# A nanobody against a cyclic di-GMP-binding protein

The starting design is a nanobody set against the strands and loops of a cyclic diguanosine monophosphate-binding protein from Pseudomonadota.

Target: MPTERRHFVRVAFDAPAFLATPSALIEVEVVDLSFKGALVRIASPSALRVGMHTQLSITLAVMEVGIIMTTEVAHIDGNQVGLLCRSIDLDSMTHLRRLIELQLNDPALLDREFKALVSV

Starting nanobody: QVQLQESGGGLVQAGGSLRLSCAASGTSIRNYAMGWYRQAPGKERELVAGISRRGSTIYADSVKSRFTISRDNAKNTVYLQMNSLKPEDTAVYYCAATRRYSADDMYWGQGTQVTVSS

In silico complex, binder last:
């Protein structure tokens, strides 16, 4: 049963997000986000390698603190990069849990909340 | 071509403060994500702080709450305010600029030395 696809949230295209490594700081587009990881879009990902340790930071426009996830590059497919979650702090977990709960219970409200966050 | 010039480094006692500046030329930083990295001798270069084109920020855990990154697009300058400095903050600090959505288009300054004495 593919329950993982039911426990993720679609992130708006313009949400501010960074992927950081020791040698690269990349503004990225987050496509999907879950407790297990994220799918991001990067037009030129050639400096990244599978297994590379990274940090994903997503800023919600109405909050001082967003979602920070320690990740590992799991796959690279064209301009899409899959990131496996290695750890996530308590505040980030709380924010992500709220977003996932909205998608499961009230997708229309989730869509409005993301539009408001992106439009700031 | 983007050129970055750091300034504001120096020697400071533990507990003290410094403000680093990174002046950009050759382009407007308005369309760039900006960041500060540091490298201590014998260690790998590490992210200190980053700031997106729209002003959102990230910080390394080791400097969170003590350091603040900011940008002034009108002055084409990025700042790093460093408070409550510790000897382990001793490093060469590098300004970096990144074009949107590219891991391959990092531009680096020459670095400025920060030394924190105990």
């Amino acid at each position: 049963m593919p329950t993982e696809r039911r426990h993720f949230v679609r992130v708006a295209f313009d949400a501010p997000a960074f992927l950081a490594t020791p040698s690269a700081l990349i503004e990225v587009e987050v496509v999907d986000l879950s407790f297990k990881g994220a799918l991001v879009r990067i037009a030129s990902p050639s400096a990244l390698r599978v297994g590379m340790h990274t940090q994903l930071s997503i800023t919600l426009a109405v909050m001082e603190v967003g979602i920070i996830m320690t990740t590992e590059v799991a796959h690279i497919d064209g301009n899409q990069v899959g990131l496996l979650c290695r750890s996530i702090d308590l505040d980030s977990m709380t924010h992500l849990r709220r977003l996932i709960e909205l998608q499961l219970n009230d997708p229309a409200l989730l869509d409005r909340e993301f539009k408001a966050l992106v439009s700031v | 071509q983007v050129q970055l010039q750091e300034s504001g480094g120096g020697l400071v006692q533990a507990g003290g403060s410094l403000r680093l500046s990174c002046a950009a030329s050759g382009t407007s930083i308005r369309n760039y994500a900006m960041g500060w990295y540091r490298q201590a001798p014998g260690k790998e270069r590490e992210l200190v702080a980053g700031i997106s084109r729209r002003g959102s920020t990230i910080y390394a855990d080791s400097v969170k709450s003590r350091f603040t990154i900011s940008r002034d697009n009108a002055k084409n300058t990025v700042y790093l305010q460093m408070n409550s400095l510790k000897p382990e903050d001793t490093a060469v600090y590098y300004c970096a600029a990144t074009r949107r959505y590219s891991a391959d288009d990092m531009y680096w300054g020459q670095g400025t030395q920060v030394t924190v004495s105990s």

All structures and outcomes here are computed predictions, not measurements. Numbering runs sequentially along each chain.

The binder's CDR3 loop follows the target from A24 to E29 and reaches the loop around S44. CDR2 covers target P16, F18, S57 and T59, and CDR1 also touches F18. From the binder's framework, Y37 hydrogen-bonds to the target backbone at T21, A24 and L25. Each variant is compared with the baseline, the best design so far.

## T98N and R100G

Both replacements lie in CDR3, where T98 rests on target L25 and R100 has no steady partner. Computed binding goes up, and the pair enters the baseline.

N98 keeps the L25 contact and adds a hydrogen bond to its backbone, while G100 grazes target E27. An amide suits the exposed backbone of a strand, though either replacement could account for the gain.

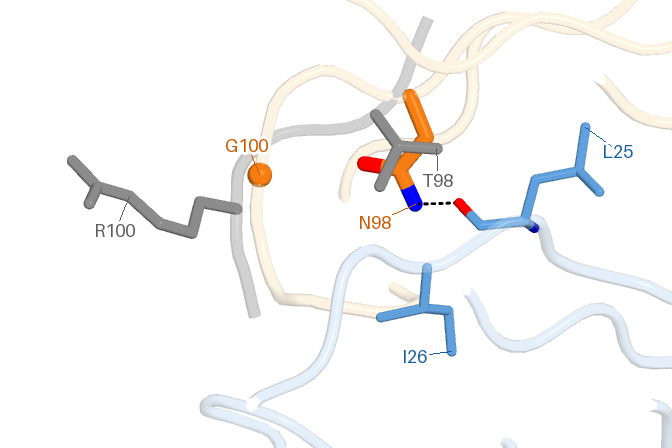
T98N and R100G beside target L25 and I26, with old side chains gray, new ones orange and target residues blue. These views use one predicted model apiece and draw its polar contacts as dashes; the description keeps to bonds found in a majority of the models.

## S52N and Y101G

S52 in CDR2 touches target F18. Y101 in CDR3 lies against target E27 and V28 and shares a backbone hydrogen bond with A43. The variant ranks about level with the baseline and is not kept.

N52 still touches F18, and G101 bonds to the backbone of target S44. The tyrosine ring may be dispensable, or the two effects may cancel.

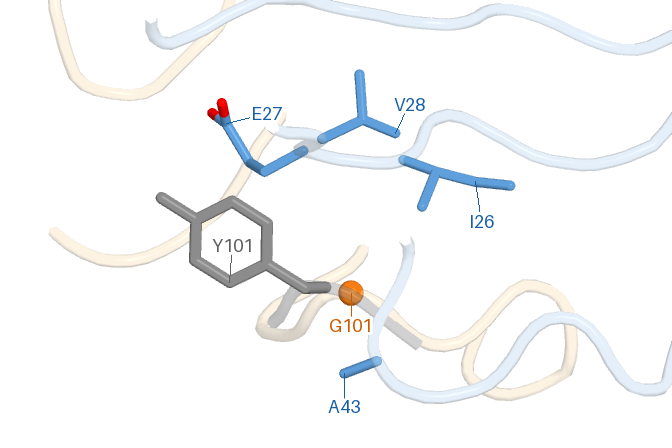
Y101G with target I26, E27, V28 and A43.

## I51L and N98L

I51 in CDR2 only brushes target F18, whereas binder N98 bonds to the backbone of target L25. With leucine at both positions, the design scores far below the baseline.

No reliable binding arrangement emerges. Leucine is bulkier than asparagine and cannot form its side-chain hydrogen bond, a plausible cause, although I51L may contribute.

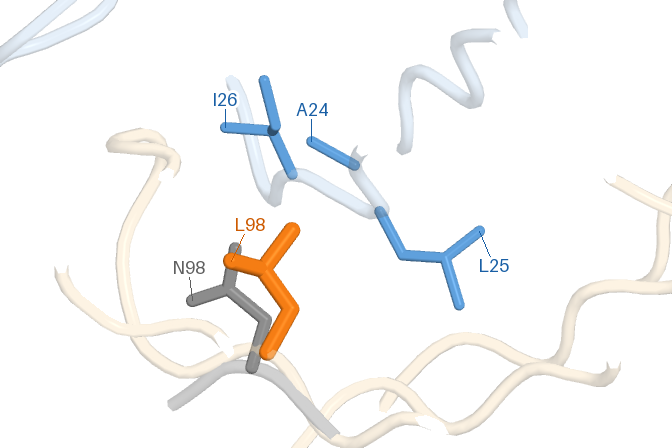
N98L, laid onto the baseline's pose, with target A24, L25 and I26.

## R54Y and Y101G

R54 in CDR2 leans on target P16, and binder Y101 contacts target E27, V28 and A43. This variant ranks higher and becomes the baseline.

Y54 spans target P16 and T59, while binder G100 and G101 form backbone bonds with target E27 and S44, respectively. Aromatic rings stack well on proline, and glycines may let CDR3 settle closer. The earlier neutral pairing with Y101G points toward R54Y as the source of the gain without proving it.

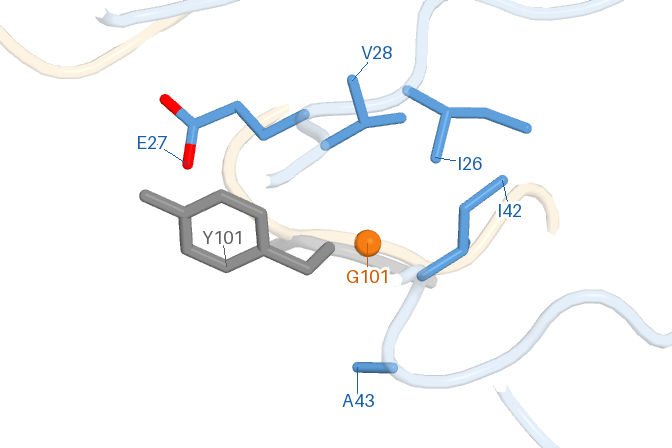
Y101G amid target I26, E27, V28, I42 and A43.

## G101F

Binder G101, bonded through its backbone to target S44, becomes phenylalanine. Computed binding goes down.

The bond disappears, and F101 merely skims target I26, E27 and I42 through S44. A ring fits here, as tyrosine did, but apparently offers too little to repay that loss.

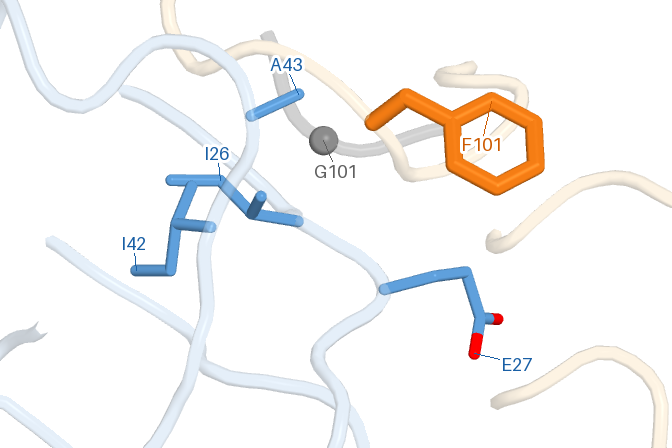
G101F near target I26, E27, I42 and A43.

## G100K and G101V

These two CDR3 glycines pair with the target backbone at E27 and S44. Replacing both makes the design far less likely to bind, by the model.

Both bonds are lost. K100 lightly touches target L25 through E27, and V101 rests on target A43. Side chains, particularly a branched one like valine's, probably restrict the loop shape that glycine allows.

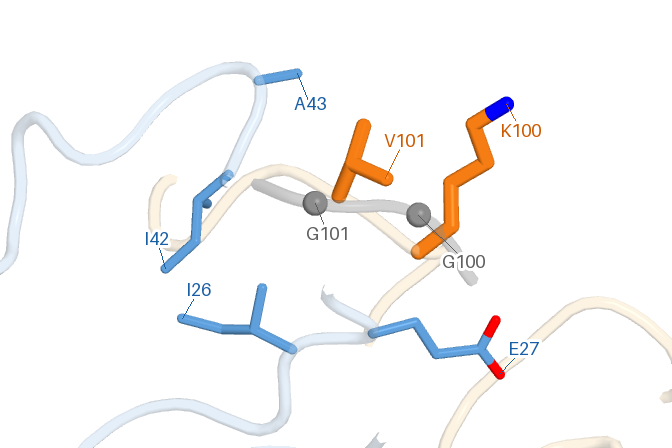
G100K and G101V with target I26, E27, I42 and A43.

## R99L and G100F

In CDR3, R99 has only a glancing contact with target E27, while G100 bonds to that residue's backbone. The variant scores below the baseline.

Neither new residue finds a steady partner, and contacts gained elsewhere do not compensate. The hydrophobic side chains seem to cost a backbone bond without finding a surface to cover.

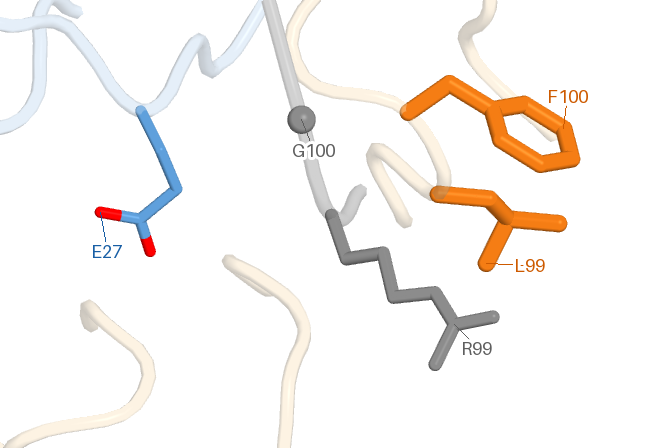
R99L and G100F beside target E27.

## N98Y

Tyrosine replaces binder N98, which sits against target L25 and bonds to its backbone. Computed binding drops sharply.

The model cannot place the nanobody with confidence. This single replacement shows that position 98 is sensitive, probably because a large ring cannot fit where a short amide reaches the strand.

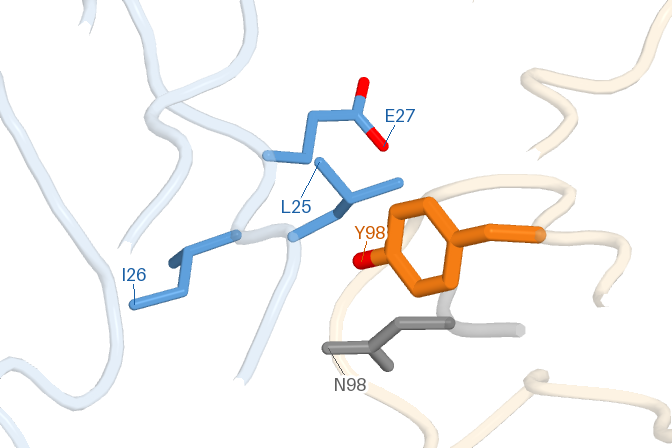
N98Y with target L25, I26 and E27.

## Y54T

Binder Y54, lying across target P16 and T59, becomes threonine. The design ranks far lower.

T54 hardly reaches P16, and the hydrogen bond from binder S56 to target S57 also goes. The likely reason is that threonine lacks the length and flat face to cover this patch.

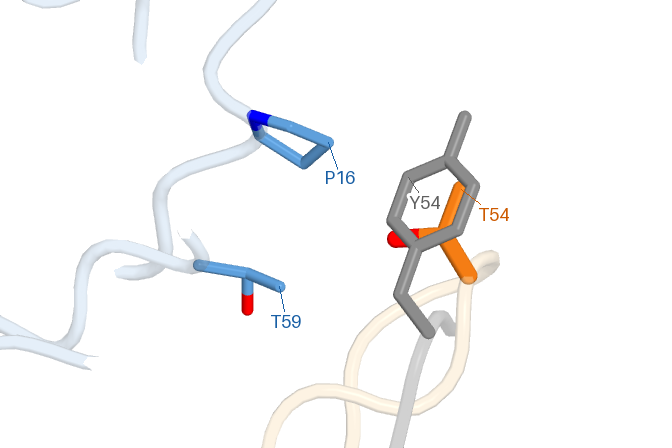
Y54T beside target P16 and T59.

## I58Y

I58 in CDR2 nestles among target F18, A20, Q55 and S57. With tyrosine there, the variant scores far below the baseline.

The prediction gives no dependable complex to inspect. A site suited to a compact aliphatic group may be too tight for a long ring with a polar tip.

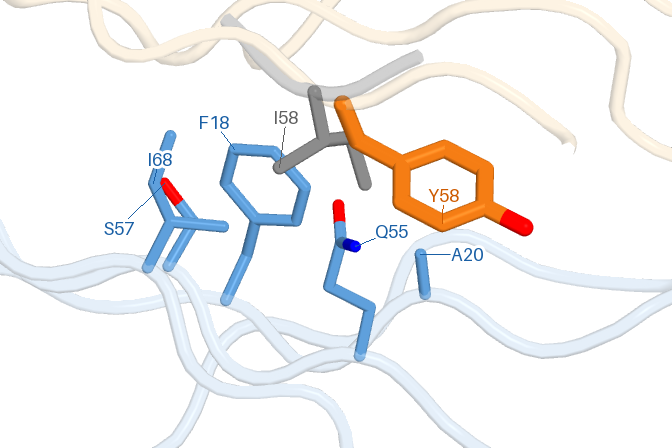
I58Y among target F18, A20, Q55, S57 and I68.

## G35S

G35 in CDR1 makes only faint contact with target L25. Serine leaves the design much less likely to bind, by the model.

No convincing pose is found, and the faint contact alone does not explain this. Perhaps any side chain crowds L25 or neighbouring binder residues.

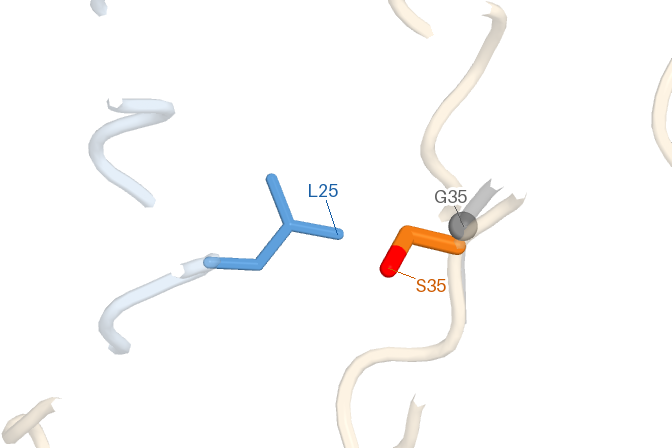
G35S next to target L25.

## A33L

A33, also in CDR1, touches target L25 in the baseline. With leucine in its place, computed binding goes up, and the replacement is carried forward.

L33 reaches target F18, L25, I26 and E27. The longer nonpolar side chain appears to fill space over a largely hydrophobic patch, outweighing a lost hydrogen bond between binder S56 and target S57.

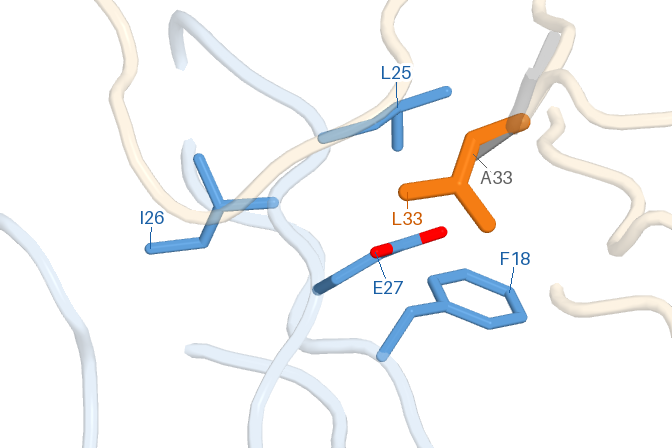
A33L with target F18, L25, I26 and E27.

## S28T

S28 in CDR1 has no lasting contact with the target. Threonine leaves computed binding about the same, so the baseline keeps serine.

T28 finds no partner either, as expected for a conservative change away from the interface.

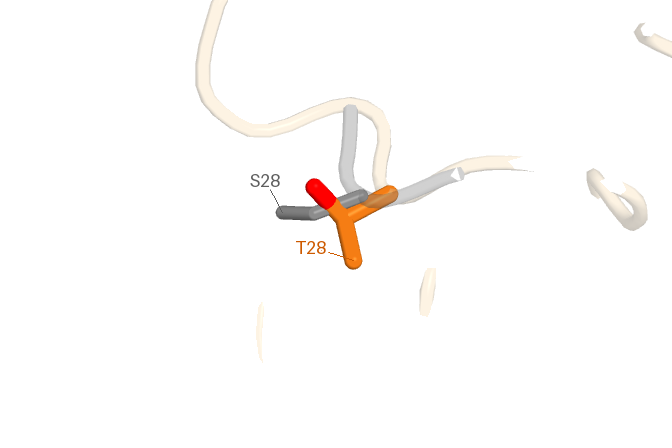
S28T, with no target residue close enough to be drawn.

## N98R

Arginine replaces binder N98, the hydrogen-bond partner of the target's L25 backbone. The variant ranks far below the baseline.

Its placement on the target is uncertain. Arginine can donate hydrogen bonds, so polarity alone seems insufficient. Together with the leucine and tyrosine variants, this suggests that the side chain must be short as well as polar.

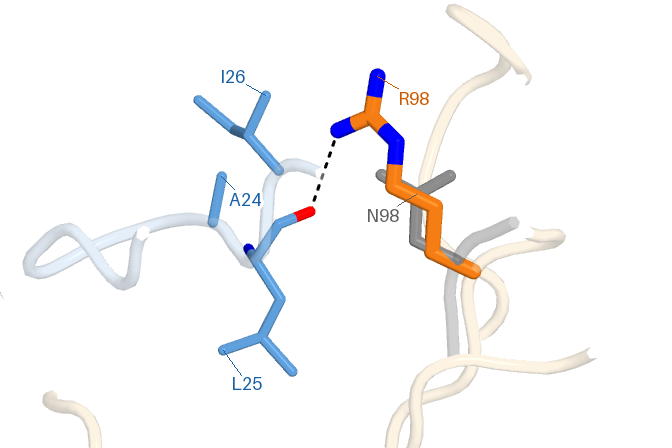
N98R beside target A24, L25 and I26.

## Y54K and G100S

Binder Y54 covers target P16, and binder G100 pairs with the backbone of target E27. Computed binding falls steeply when both are replaced.

K54 has no stable contact, and S100 only grazes E27. Binder R53 gains a salt bridge to E27, which seems a poor trade for the ring contact and backbone bond. The two replacements' shares cannot be separated.

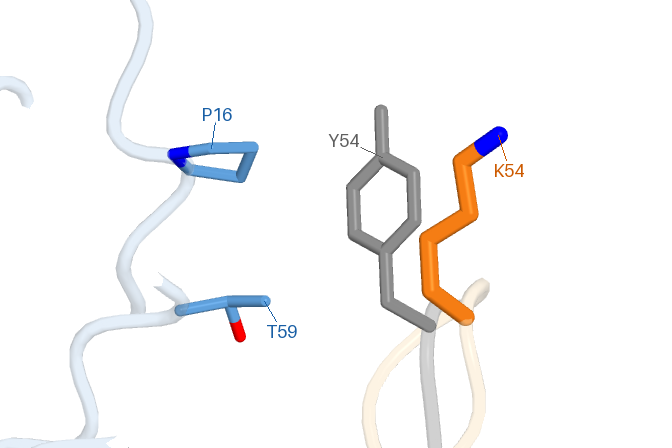
Y54K near target P16 and T59.

## I58H and Y59L

In CDR2, I58 now contacts target F18, A20, Q55 and I68, while Y59 makes a backbone hydrogen bond to Q55. The variant scores far below the baseline.

H58 touches target F18, S57 and I68 but gives up A20 and Q55, and L59 loses steady contact. Polar histidine may suit this mostly nonpolar site poorly, though the missing bond could matter as much.

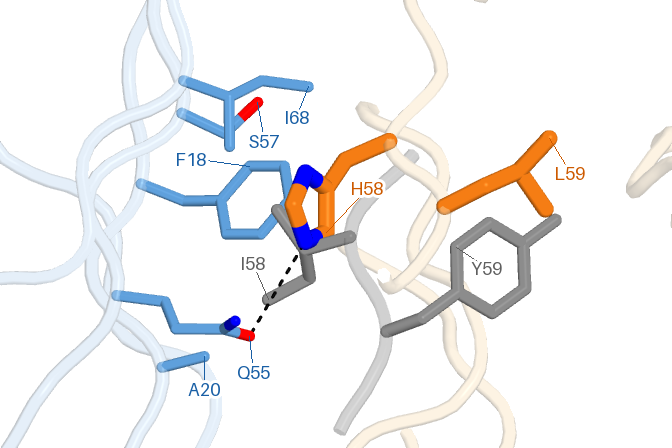
I58H and Y59L with target F18, A20, Q55, S57 and I68.

## G35L and S56D

Binder G35 sits at the edge of contact with target L25, and S56 in CDR2 hydrogen-bonds to target T59. By the model, this variant is far less likely to bind.

It yields no trustworthy pose. Since even serine is poorly tolerated at position 35, crowding by leucine is a reasonable guess, but the new charge at 56 may also count.

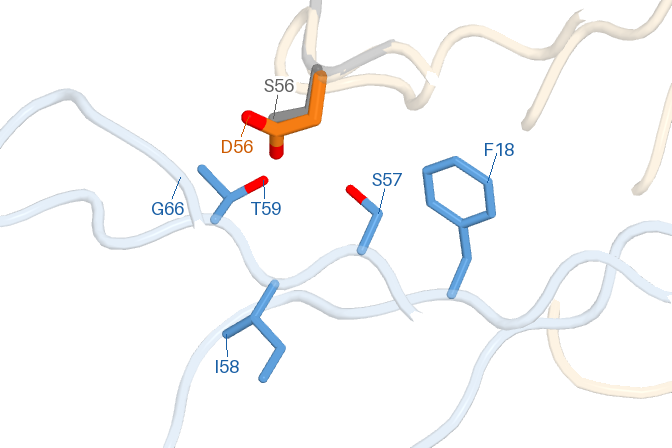
S56D, laid onto the baseline's pose, with target F18, S57, I58, T59 and G66.

## The final design

The best design is the A33L variant, which also carries R54Y, T98N, R100G and Y101G. It ranks far higher than the start, and its interface is predicted with confidence.

Final nanobody: QVQLQESGGGLVQAGGSLRLSCAASGTSIRNYLMGWYRQAPGKERELVAGISRYGSTIYADSVKSRFTISRDNAKNTVYLQMNSLKPEDTAVYYCAANRGGSADDMYWGQGTQVTVSS

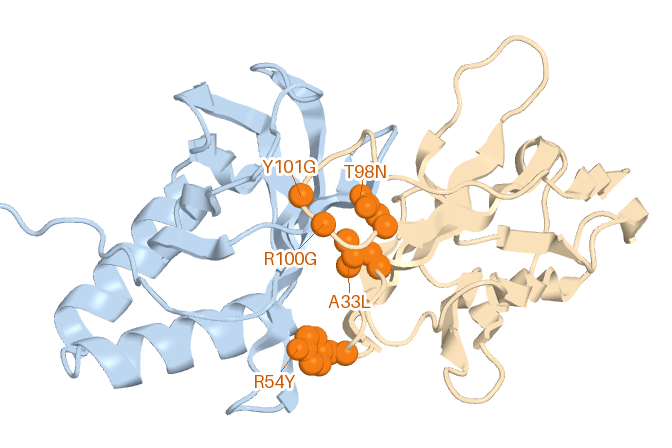
The final complex, with the target pale blue, the binder pale orange and side chains that differ from the start as orange spheres.

## What this target wants from a binder

The predictions favor nonpolar cover over target F18, A20 and L25, supplied by leucine at binder position 33 and isoleucine at 58, along with an aromatic ring at 54 against target P16.

They also favor hydrogen bonds to the target's backbone. A short amide at binder position 98 reaches target L25, and glycines at 100 and 101 pair with target E27 and S44. Binder Y37 bonds to target T21 and A24, although no variant tests it. Binder S56 and Y59 add bonds to target T59 and Q55, but neither is varied alone.

The predictions disfavor larger residues at binder position 98, rings at 58, threonine or lysine at 54, and the side chains tried in place of glycine at 35, 100 and 101. Added bulk appears to help where there is room and a matching surface, as at position 33, while elsewhere small residues seem to let the two chains approach closely.